Our target is a DUF4258 domain-containing protein from Deinococcus. The site we care about is largely helical and rich in acidic side chains, with a loop that presents a phenylalanine and a tyrosine side by side.

Here is the target: MNAAFDFTTEAVLDWEIEQIHRALDQGQLLFSRHALNELFNDALTEDEALDAISFYDHVSKDFPNNEQGRAAGINFEQTVERGTLRVKVGWRGNYLVITSMIL

And here is our starting binder, a nanobody of 125 residues: QVQLQESGGGLVQPGGSLRLSCAASGFVSNIIISGWFRQAPGKEREFVAASTGSGSRTNYADSVKGRFTISTDNAKNTVYLQMNSLNSGDTAVYYCAANTRGIPGVRSADKWDYWGQGTQVTVSS

Predicted starting complex, target first:
Amino acid sequence: MNAAFDFTTEAVLDWEIEQIHRALDQGQLLFSRHALNELFNDALTEDEALDAISFYDHVSKDFPNNEQGRAAGINFEQTVERGTLRVKVGWRGNYLVITSMIL
Amino acid sequence: QVQLQESGGGLVQPGGSLRLSCAASGFVSNIIISGWFRQAPGKEREFVAASTGSGSRTNYADSVKGRFTISTDNAKNTVYLQMNSLNSGDTAVYYCAANTRGIPGVRSADKWDYWGQGTQVTVSS
Repeated sequence: MNAAFDFTTEAVLDWEIEQIHRALDQGQLLFSRHALNELFNDALTEDEALDAISFYDHVSKDFPNNEQGRAAGINFEQTVERGTLRVKVGWRGNYLVITSMIL
Repeated sequence: QVQLQESGGGLVQPGGSLRLSCAASGFVSNIIISGWFRQAPGKEREFVAASTGSGSRTNYADSVKGRFTISTDNAKNTVYLQMNSLNSGDTAVYYCAANTRGIPGVRSADKWDYWGQGTQVTVSS
């Protein structure tokens, strides 16, 4: 069974968010090396990324092969005191992974 | 179908403490987020706190951070709000809220599906 998001629609579906939240609650949401580098560069913590996923204000979907060259995944945005934190979650093999974080 | 019932409200002196409870019943196994809002007379309902269903993540309004603590007891299907260092600005009807789906903008009252009837908290000098 391939783990994937539904790329036939731009809408972020409830079941897509639910699977990410379940992985988060079970401690199974991984950070890519790229996302870890972003934490250090922006003085962000892993907890801030997880909070943005749990208490998001907006979600959006990046499709494979999008014109902007961004990795496919679901973006969670939270407005915090320092600005808007945008955290992307994508599938890497059979694992859900935080692939980027931008403040 | 989720039903929420608050309790524990009352009259308290400034500087005092109070603990609110919100008992959930019905199809409670699907609650993934719970929260507390409050409404003072003549004002809109404002966000106080939210917790994920597991209790792993919490979020607070700036006006209560450090003084209020949201917690969950999933064995009793109950969410609590511990309120310390109360002042007159905390006087309001407090409402429990819950959702079975993710909420974009947990601080916005209109995004929450299930609500209790409210419990009055009065802080009087």

We number sequentially along each chain, without an antibody scheme. Every structure, and every verdict on whether binding rises, falls or holds, is computed rather than measured.

At the outset, the binder's CDR2 loop offers hydrogen bonds from Ser54 and Ser56 to target Asp25, and salt bridges from Arg57 to target Asp47 and Asp51. Binder Ile33, Asn59 and Val106 gather around target Phe55. CDR3 runs along target Tyr56, and its Arg101 pairs with target Asp14. We compare each design with the baseline, meaning the best design so far.

## Arg57Thr

All told, the Arg57Thr variant is predicted to bind the target far more weakly. Besides forming its salt bridges, the binder's arginine lies against target Leu50, Ser54 and Phe55. With threonine, the nanobody cannot be placed reliably. A short, neutral side chain presumably lacks both the reach and the charge for this patch.

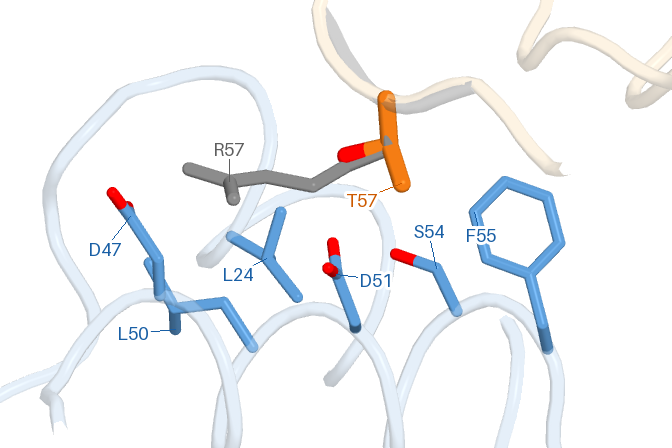
Arg57Thr laid onto the baseline pose near target Asp47, Asp51 and Phe55, with the old side chain gray, the new one orange and target residues blue. Each close-up shows one of several predicted models, with close polar atoms joined by dashes; the discussion ignores those that don't recur across predictions.

## Arg57Leu + Arg101Gln

There is reason to expect that Arg57Leu + Arg101Gln makes binding much weaker. Neither newcomer is charged, so neither can keep the salt bridges to target Asp47 and Asp51 from CDR2, or to Asp14 from CDR3. No convincing complex emerges, and we cannot divide the blame between the substitutions.

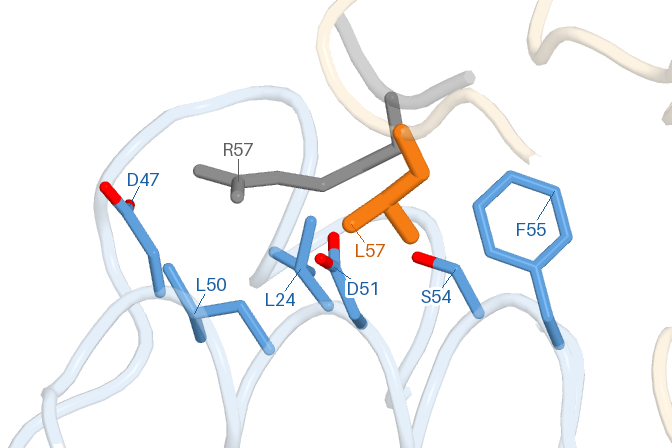
Arg57Leu overlaid on the baseline pose, beside target Asp47, Leu50 and Asp51.

## Thr52Leu + Asn59Trp

If Thr52Leu + Asn59Trp goes ahead, the baseline is expected to remain the better binder by far. In CDR2, Thr52 only grazes target Asp25, Ser54 and Phe55, while Asn59 rests on that phenylalanine. Both replacements are bulkier, so crowding is plausible, but we have no dependable structure to check.

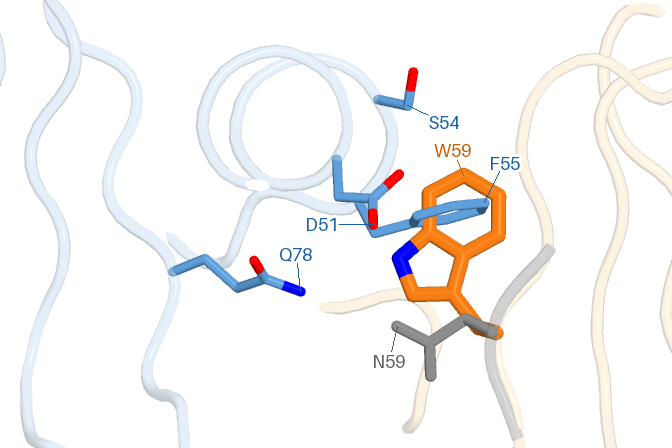
Asn59Trp superimposed on the baseline pose, near target Asp51, Phe55 and Gln78.

## Arg57Ala

The Arg57Ala variant comes out as a much weaker predicted binder. Alanine trims the side chain to a methyl group, and the binding mode becomes uncertain. Something so small is unlikely to clash, so we infer that the cost lies in losing arginine's contacts around target Asp47 and Asp51.

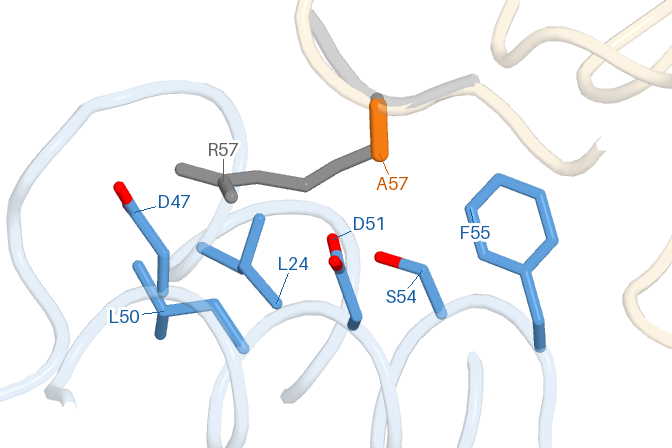
Arg57Ala laid onto the baseline pose, with target Asp47, Asp51 and Phe55.

## Ile103Val

We can expect Ile103Val to make binding stronger. This CDR3 residue hydrogen-bonds to target Tyr56 through its backbone, and valine, similarly branched but a carbon smaller, keeps that bond. The gains appear elsewhere: binder Thr52 now hydrogen-bonds to target Asp25, and binder Arg101 settles against target Asp14. Perhaps the smaller side chain lets the nanobody seat itself differently. This design becomes our baseline.

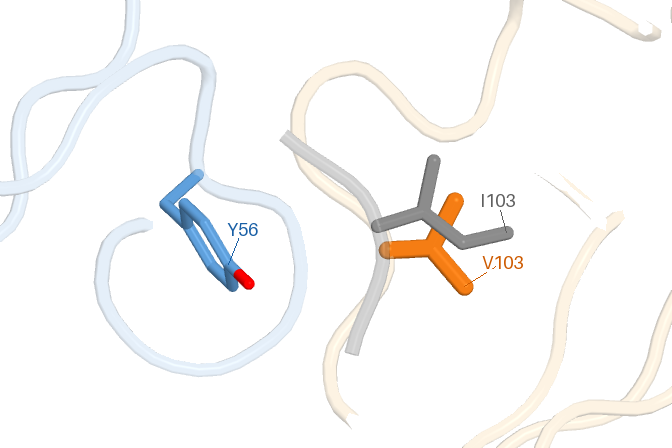
Ile103Val next to target Tyr56.

## Arg57Asp

If we make Arg57Asp, the baseline keeps a large lead in predicted binding. The binder's arginine now lies against target Leu24, Asp47, Leu50 and Phe55, still paired with Asp47 and Asp51. Aspartate yields no trustworthy arrangement, as we might anticipate from putting a negative charge beside those carboxylates.

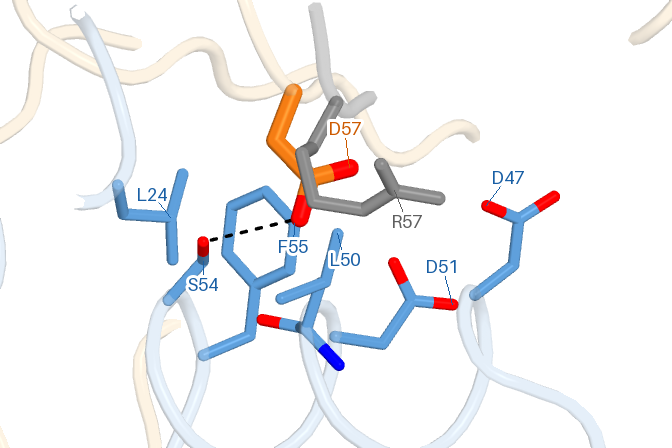
Arg57Asp with target Leu24, Asp47 and Asp51.

## Asn30Asp + Arg57Lys

Overall, the Asn30Asp + Arg57Lys variant is computed to bind far more weakly. Asn30, in CDR1, only brushes target Arg22. Lysine keeps the positive charge at binder position 57, yet the complex is poorly defined. Its amine may be a poor stand-in for arginine's broad, flat guanidinium at target Asp47 and Asp51, although Asn30Asp could also be responsible.

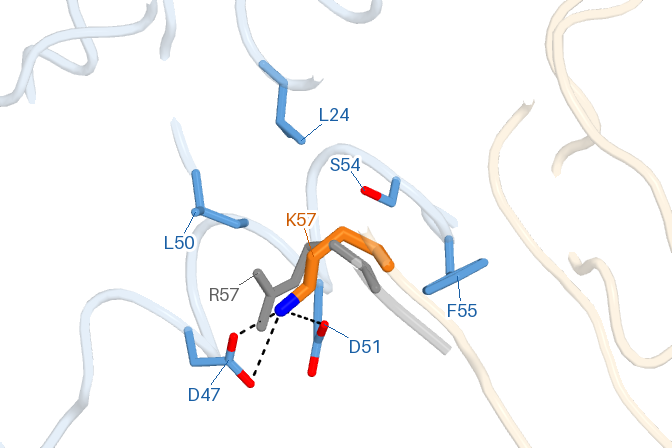
Arg57Lys near target Asp47, Leu50 and Asp51.

## Arg57Ile

There is reason to expect much weaker binding from Arg57Ile. Isoleucine might seem to suit target Leu24, Leu50 and Phe55, but it offers nothing to the neighbouring aspartates, and no clear binding mode results. Hydrophobicity alone appears insufficient here.

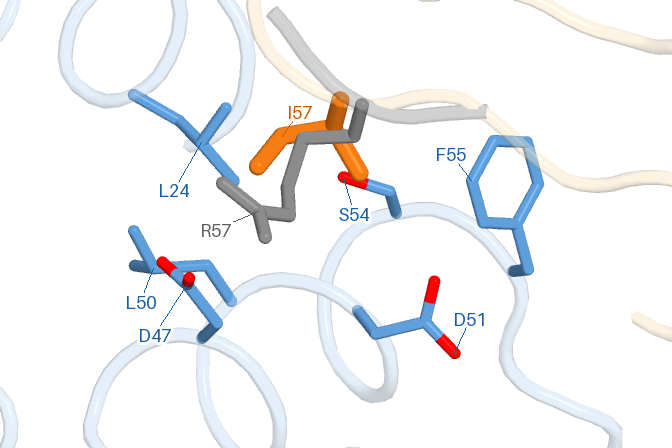
Arg57Ile among target Leu24, Leu50 and Phe55.

## Ile32Lys

Should Ile32Lys go ahead, the baseline is predicted to be much the better binder. This CDR1 isoleucine leans on target His21, and with lysine the nanobody's placement is unresolved. A long, charged side chain may be hard to accommodate there, particularly with target Arg22 nearby.

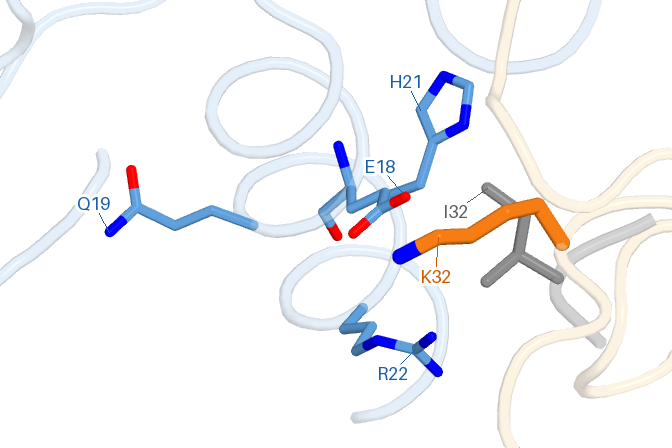
Ile32Lys overlaid on the baseline pose, by target Glu18, His21 and Arg22.

## Ser54Tyr + Arg57Ser

All told, the Ser54Tyr + Arg57Ser variant binds far more weakly in the prediction. Binder Ser54 fits against target Asp25, hydrogen-bonding through both backbone and side chain, and tyrosine may be too large for that role. But the design also gives up arginine's salt bridges, which could alone explain why no credible complex appears.

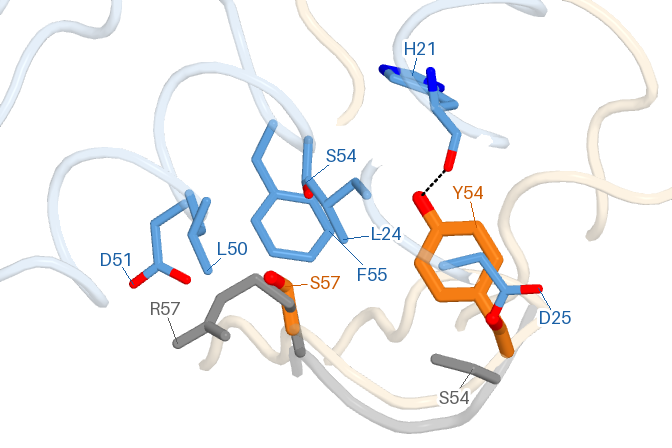
Ser54Tyr + Arg57Ser with target His21, Asp25, Asp51 and Phe55.

## Asn59Lys + Thr100Arg

We should expect Asn59Lys + Thr100Arg to weaken binding greatly. Binder Lys59 stays against target Phe55 and adds a salt bridge to Asp51. In CDR3, Thr100 skims target Glu18, whereas Arg100 finds no lasting partner. Meanwhile, binder Arg57 loses its packing against target Asp47. The lysine may compete with it for the acidic patch, though the contacts hardly explain so large a drop. A new salt bridge, then, guarantees nothing.

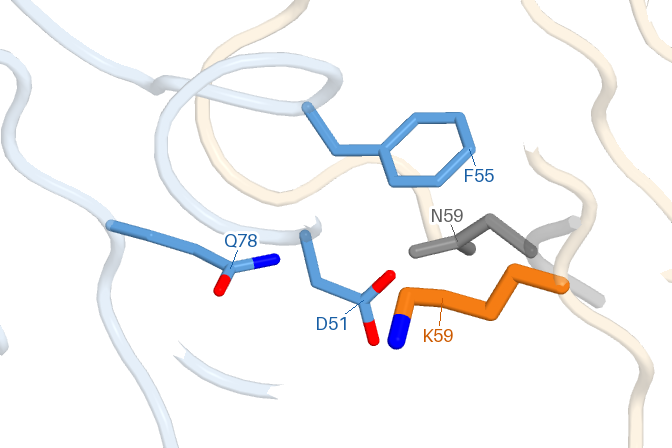
Asn59Lys beside target Asp51, Phe55 and Gln78.

## Arg57Tyr

If Arg57Tyr goes in, the baseline stays far ahead in modelled binding. Tyrosine brings a large surface and a hydroxyl, but no positive charge for target Asp47 and Asp51, and we get no reliable structure. Size apparently cannot replace arginine's chemistry.

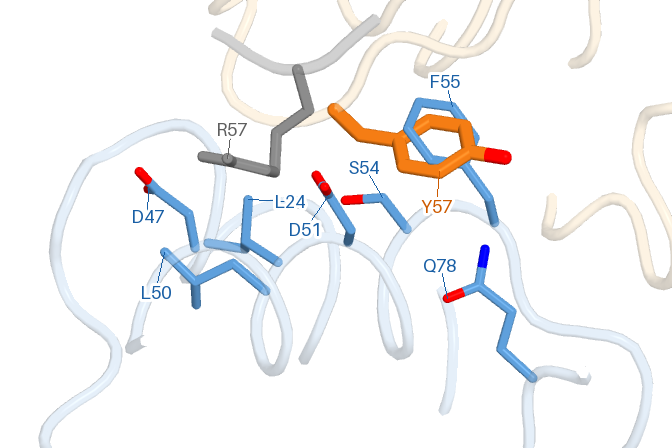
Arg57Tyr superimposed on the baseline pose, near target Asp47, Asp51 and Phe55.

## Ile32Ala

On balance, the Ile32Ala variant is predicted to bind about as well as the baseline. Alanine gives up the contact with target His21. Binder Thr52 trades its hydrogen bond to target Asp25 for packing against Phe55, binder Arg57 trades packing against target Asp47 for a bond to its backbone, and binder Val103 loses its bond to target Tyr56.

The His21 contact seems dispensable, suggesting that lysine's trouble at this position comes from what it adds. We keep Ile32.

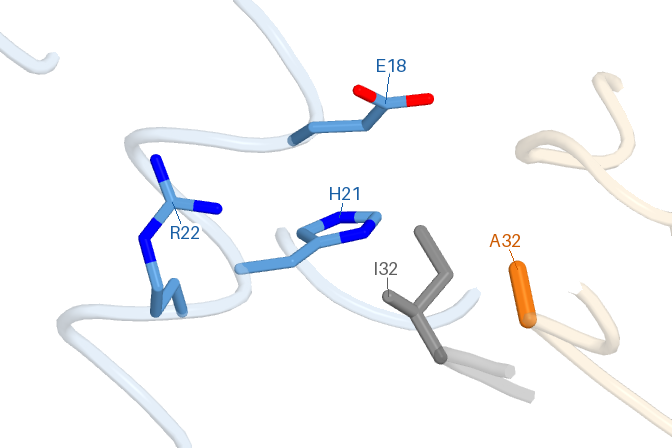
Ile32Ala near target Glu18, His21 and Arg22.

## Ser56Arg + Thr100Ser

There is reason to expect that Ser56Arg + Thr100Ser makes binding stronger. In the current baseline, binder Ser56 only skirts target Leu24 and Asp25, while the longer arginine hydrogen-bonds to the Asp25 backbone. Binder position 100 stays in marginal contact with target Glu18. Some packing goes, between binder Ser54 and target Asp25 and between binder Arg57 and target Ser54. The new bond is an appealing explanation, but the substitutions arrive together, and both enter the baseline.

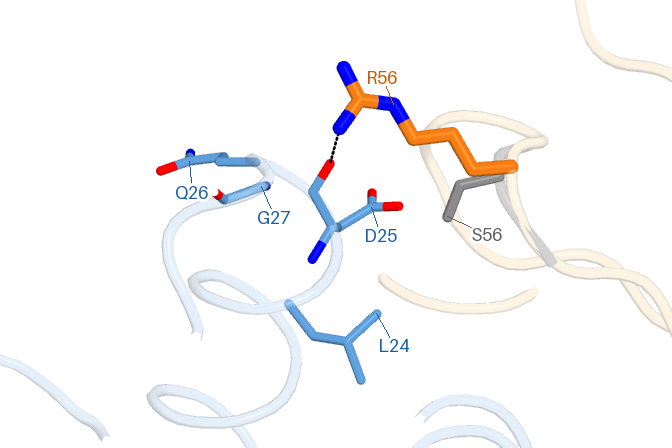
Ser56Arg alongside target Leu24, Asp25, Gln26 and Gly27.

## Arg56Asn

If Arg56Asn goes ahead, the baseline is expected to be the better binder. Asparagine scarcely reaches target Asp25, and the bond to its backbone disappears. Binder Ser54 regains packing against that aspartate, but binder Thr52 loses its hydrogen bond to it. With Ser100 unchanged, this supports a contribution from Arg56, probably through its reach, and the arginine stays.

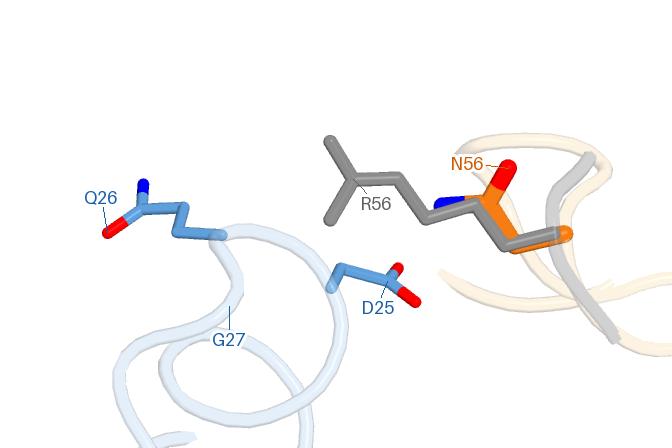
Arg56Asn alongside target Asp25, Gln26 and Gly27.

## Ile33Val + Thr58Ser

Taken together, Ile33Val + Thr58Ser gives far weaker predicted binding. Binder Ile33 presses against target Phe55, which binder Thr58 touches only lightly. Each substitution removes just one carbon, yet the nanobody no longer finds a well-defined position. Looser packing around Phe55 is a reasonable guess, though neither change is tested alone.

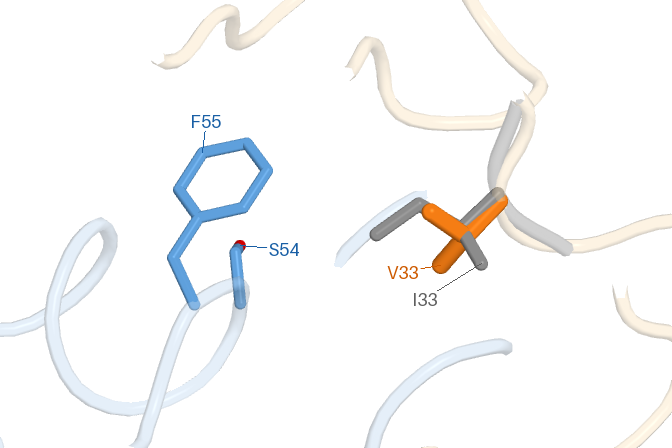
Ile33Val by target Ser54 and Phe55.

## Ser29Asn + Gly102Asp

We have grounds to expect that Ser29Asn + Gly102Asp makes binding much weaker. Binder position 29 loses its faint contact with target Arg22. Binder Gly102 sits at the fringe of target Ile17, His21 and Tyr56, and aspartate there gains a hydrogen bond to Tyr56.

New packing also appears, from binder Ala50 and Thr52 to target Phe55 and from binder Arg56 to target Asp25. However, binder Thr52 and Ser54 lose their hydrogen bonds to Asp25. The interface seems to shift at the expense of that network, and we keep the baseline.

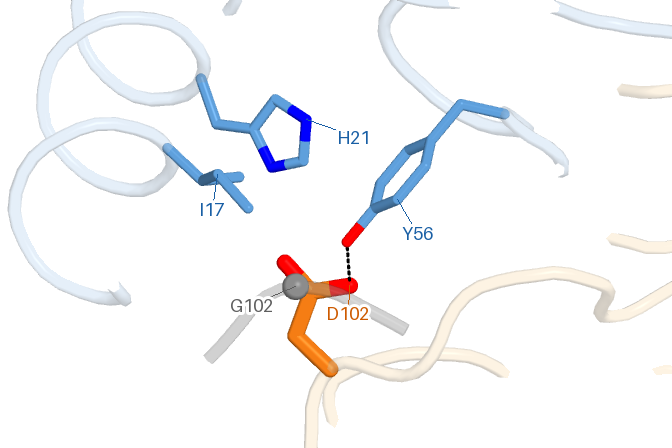
Gly102Asp with target Ile17, His21 and Tyr56.

## The resulting nanobody

The best design carries Ser56Arg + Thr100Ser + Ile103Val. It is predicted to bind far better than our starting nanobody, with moderate confidence in the modelled interface.

Here is its sequence: QVQLQESGGGLVQPGGSLRLSCAASGFVSNIIISGWFRQAPGKEREFVAASTGSGRRTNYADSVKGRFTISTDNAKNTVYLQMNSLNSGDTAVYYCAANSRGVPGVRSADKWDYWGQGTQVTVSS

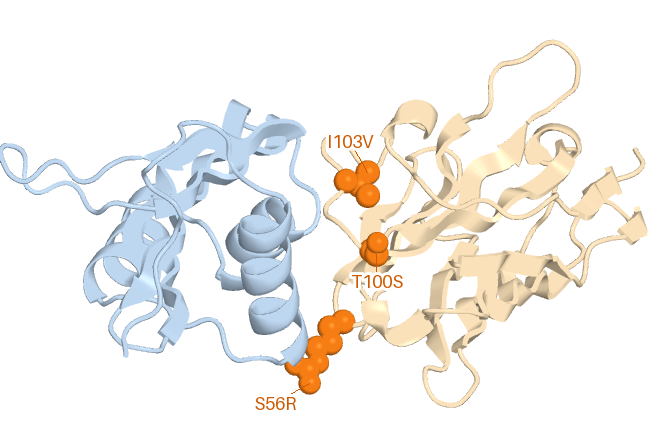
The whole final complex, with the target pale blue, the binder pale orange and the side chains that differ from the start as orange spheres.

So what does this target want? The predictions most consistently favor arginine at binder position 57, combining charge for target Asp47 and Asp51 with a long stem for the hydrophobic residues beside them. Around target Asp25, they favor small hydroxyl side chains at binder positions 52 and 54, and a long hydrogen-bond donor, arginine, at 56.

They also favor keeping binder Ile33, Asn59 and Val106 around target Phe55, and binder Arg101 against target Asp14, although these are never tested individually. Along target Tyr56, the binder uses the ring of Pro104 and the backbones of residues 103 and 105, with valine preferred to isoleucine at 103.

Binder position 32 tolerates alanine, but the predictions warn against lysine there and against every replacement tried for Arg57. More tentatively, they discourage adding or removing bulk around target Phe55, and gaining new contacts at the price of the hydrogen-bond network on target Asp25.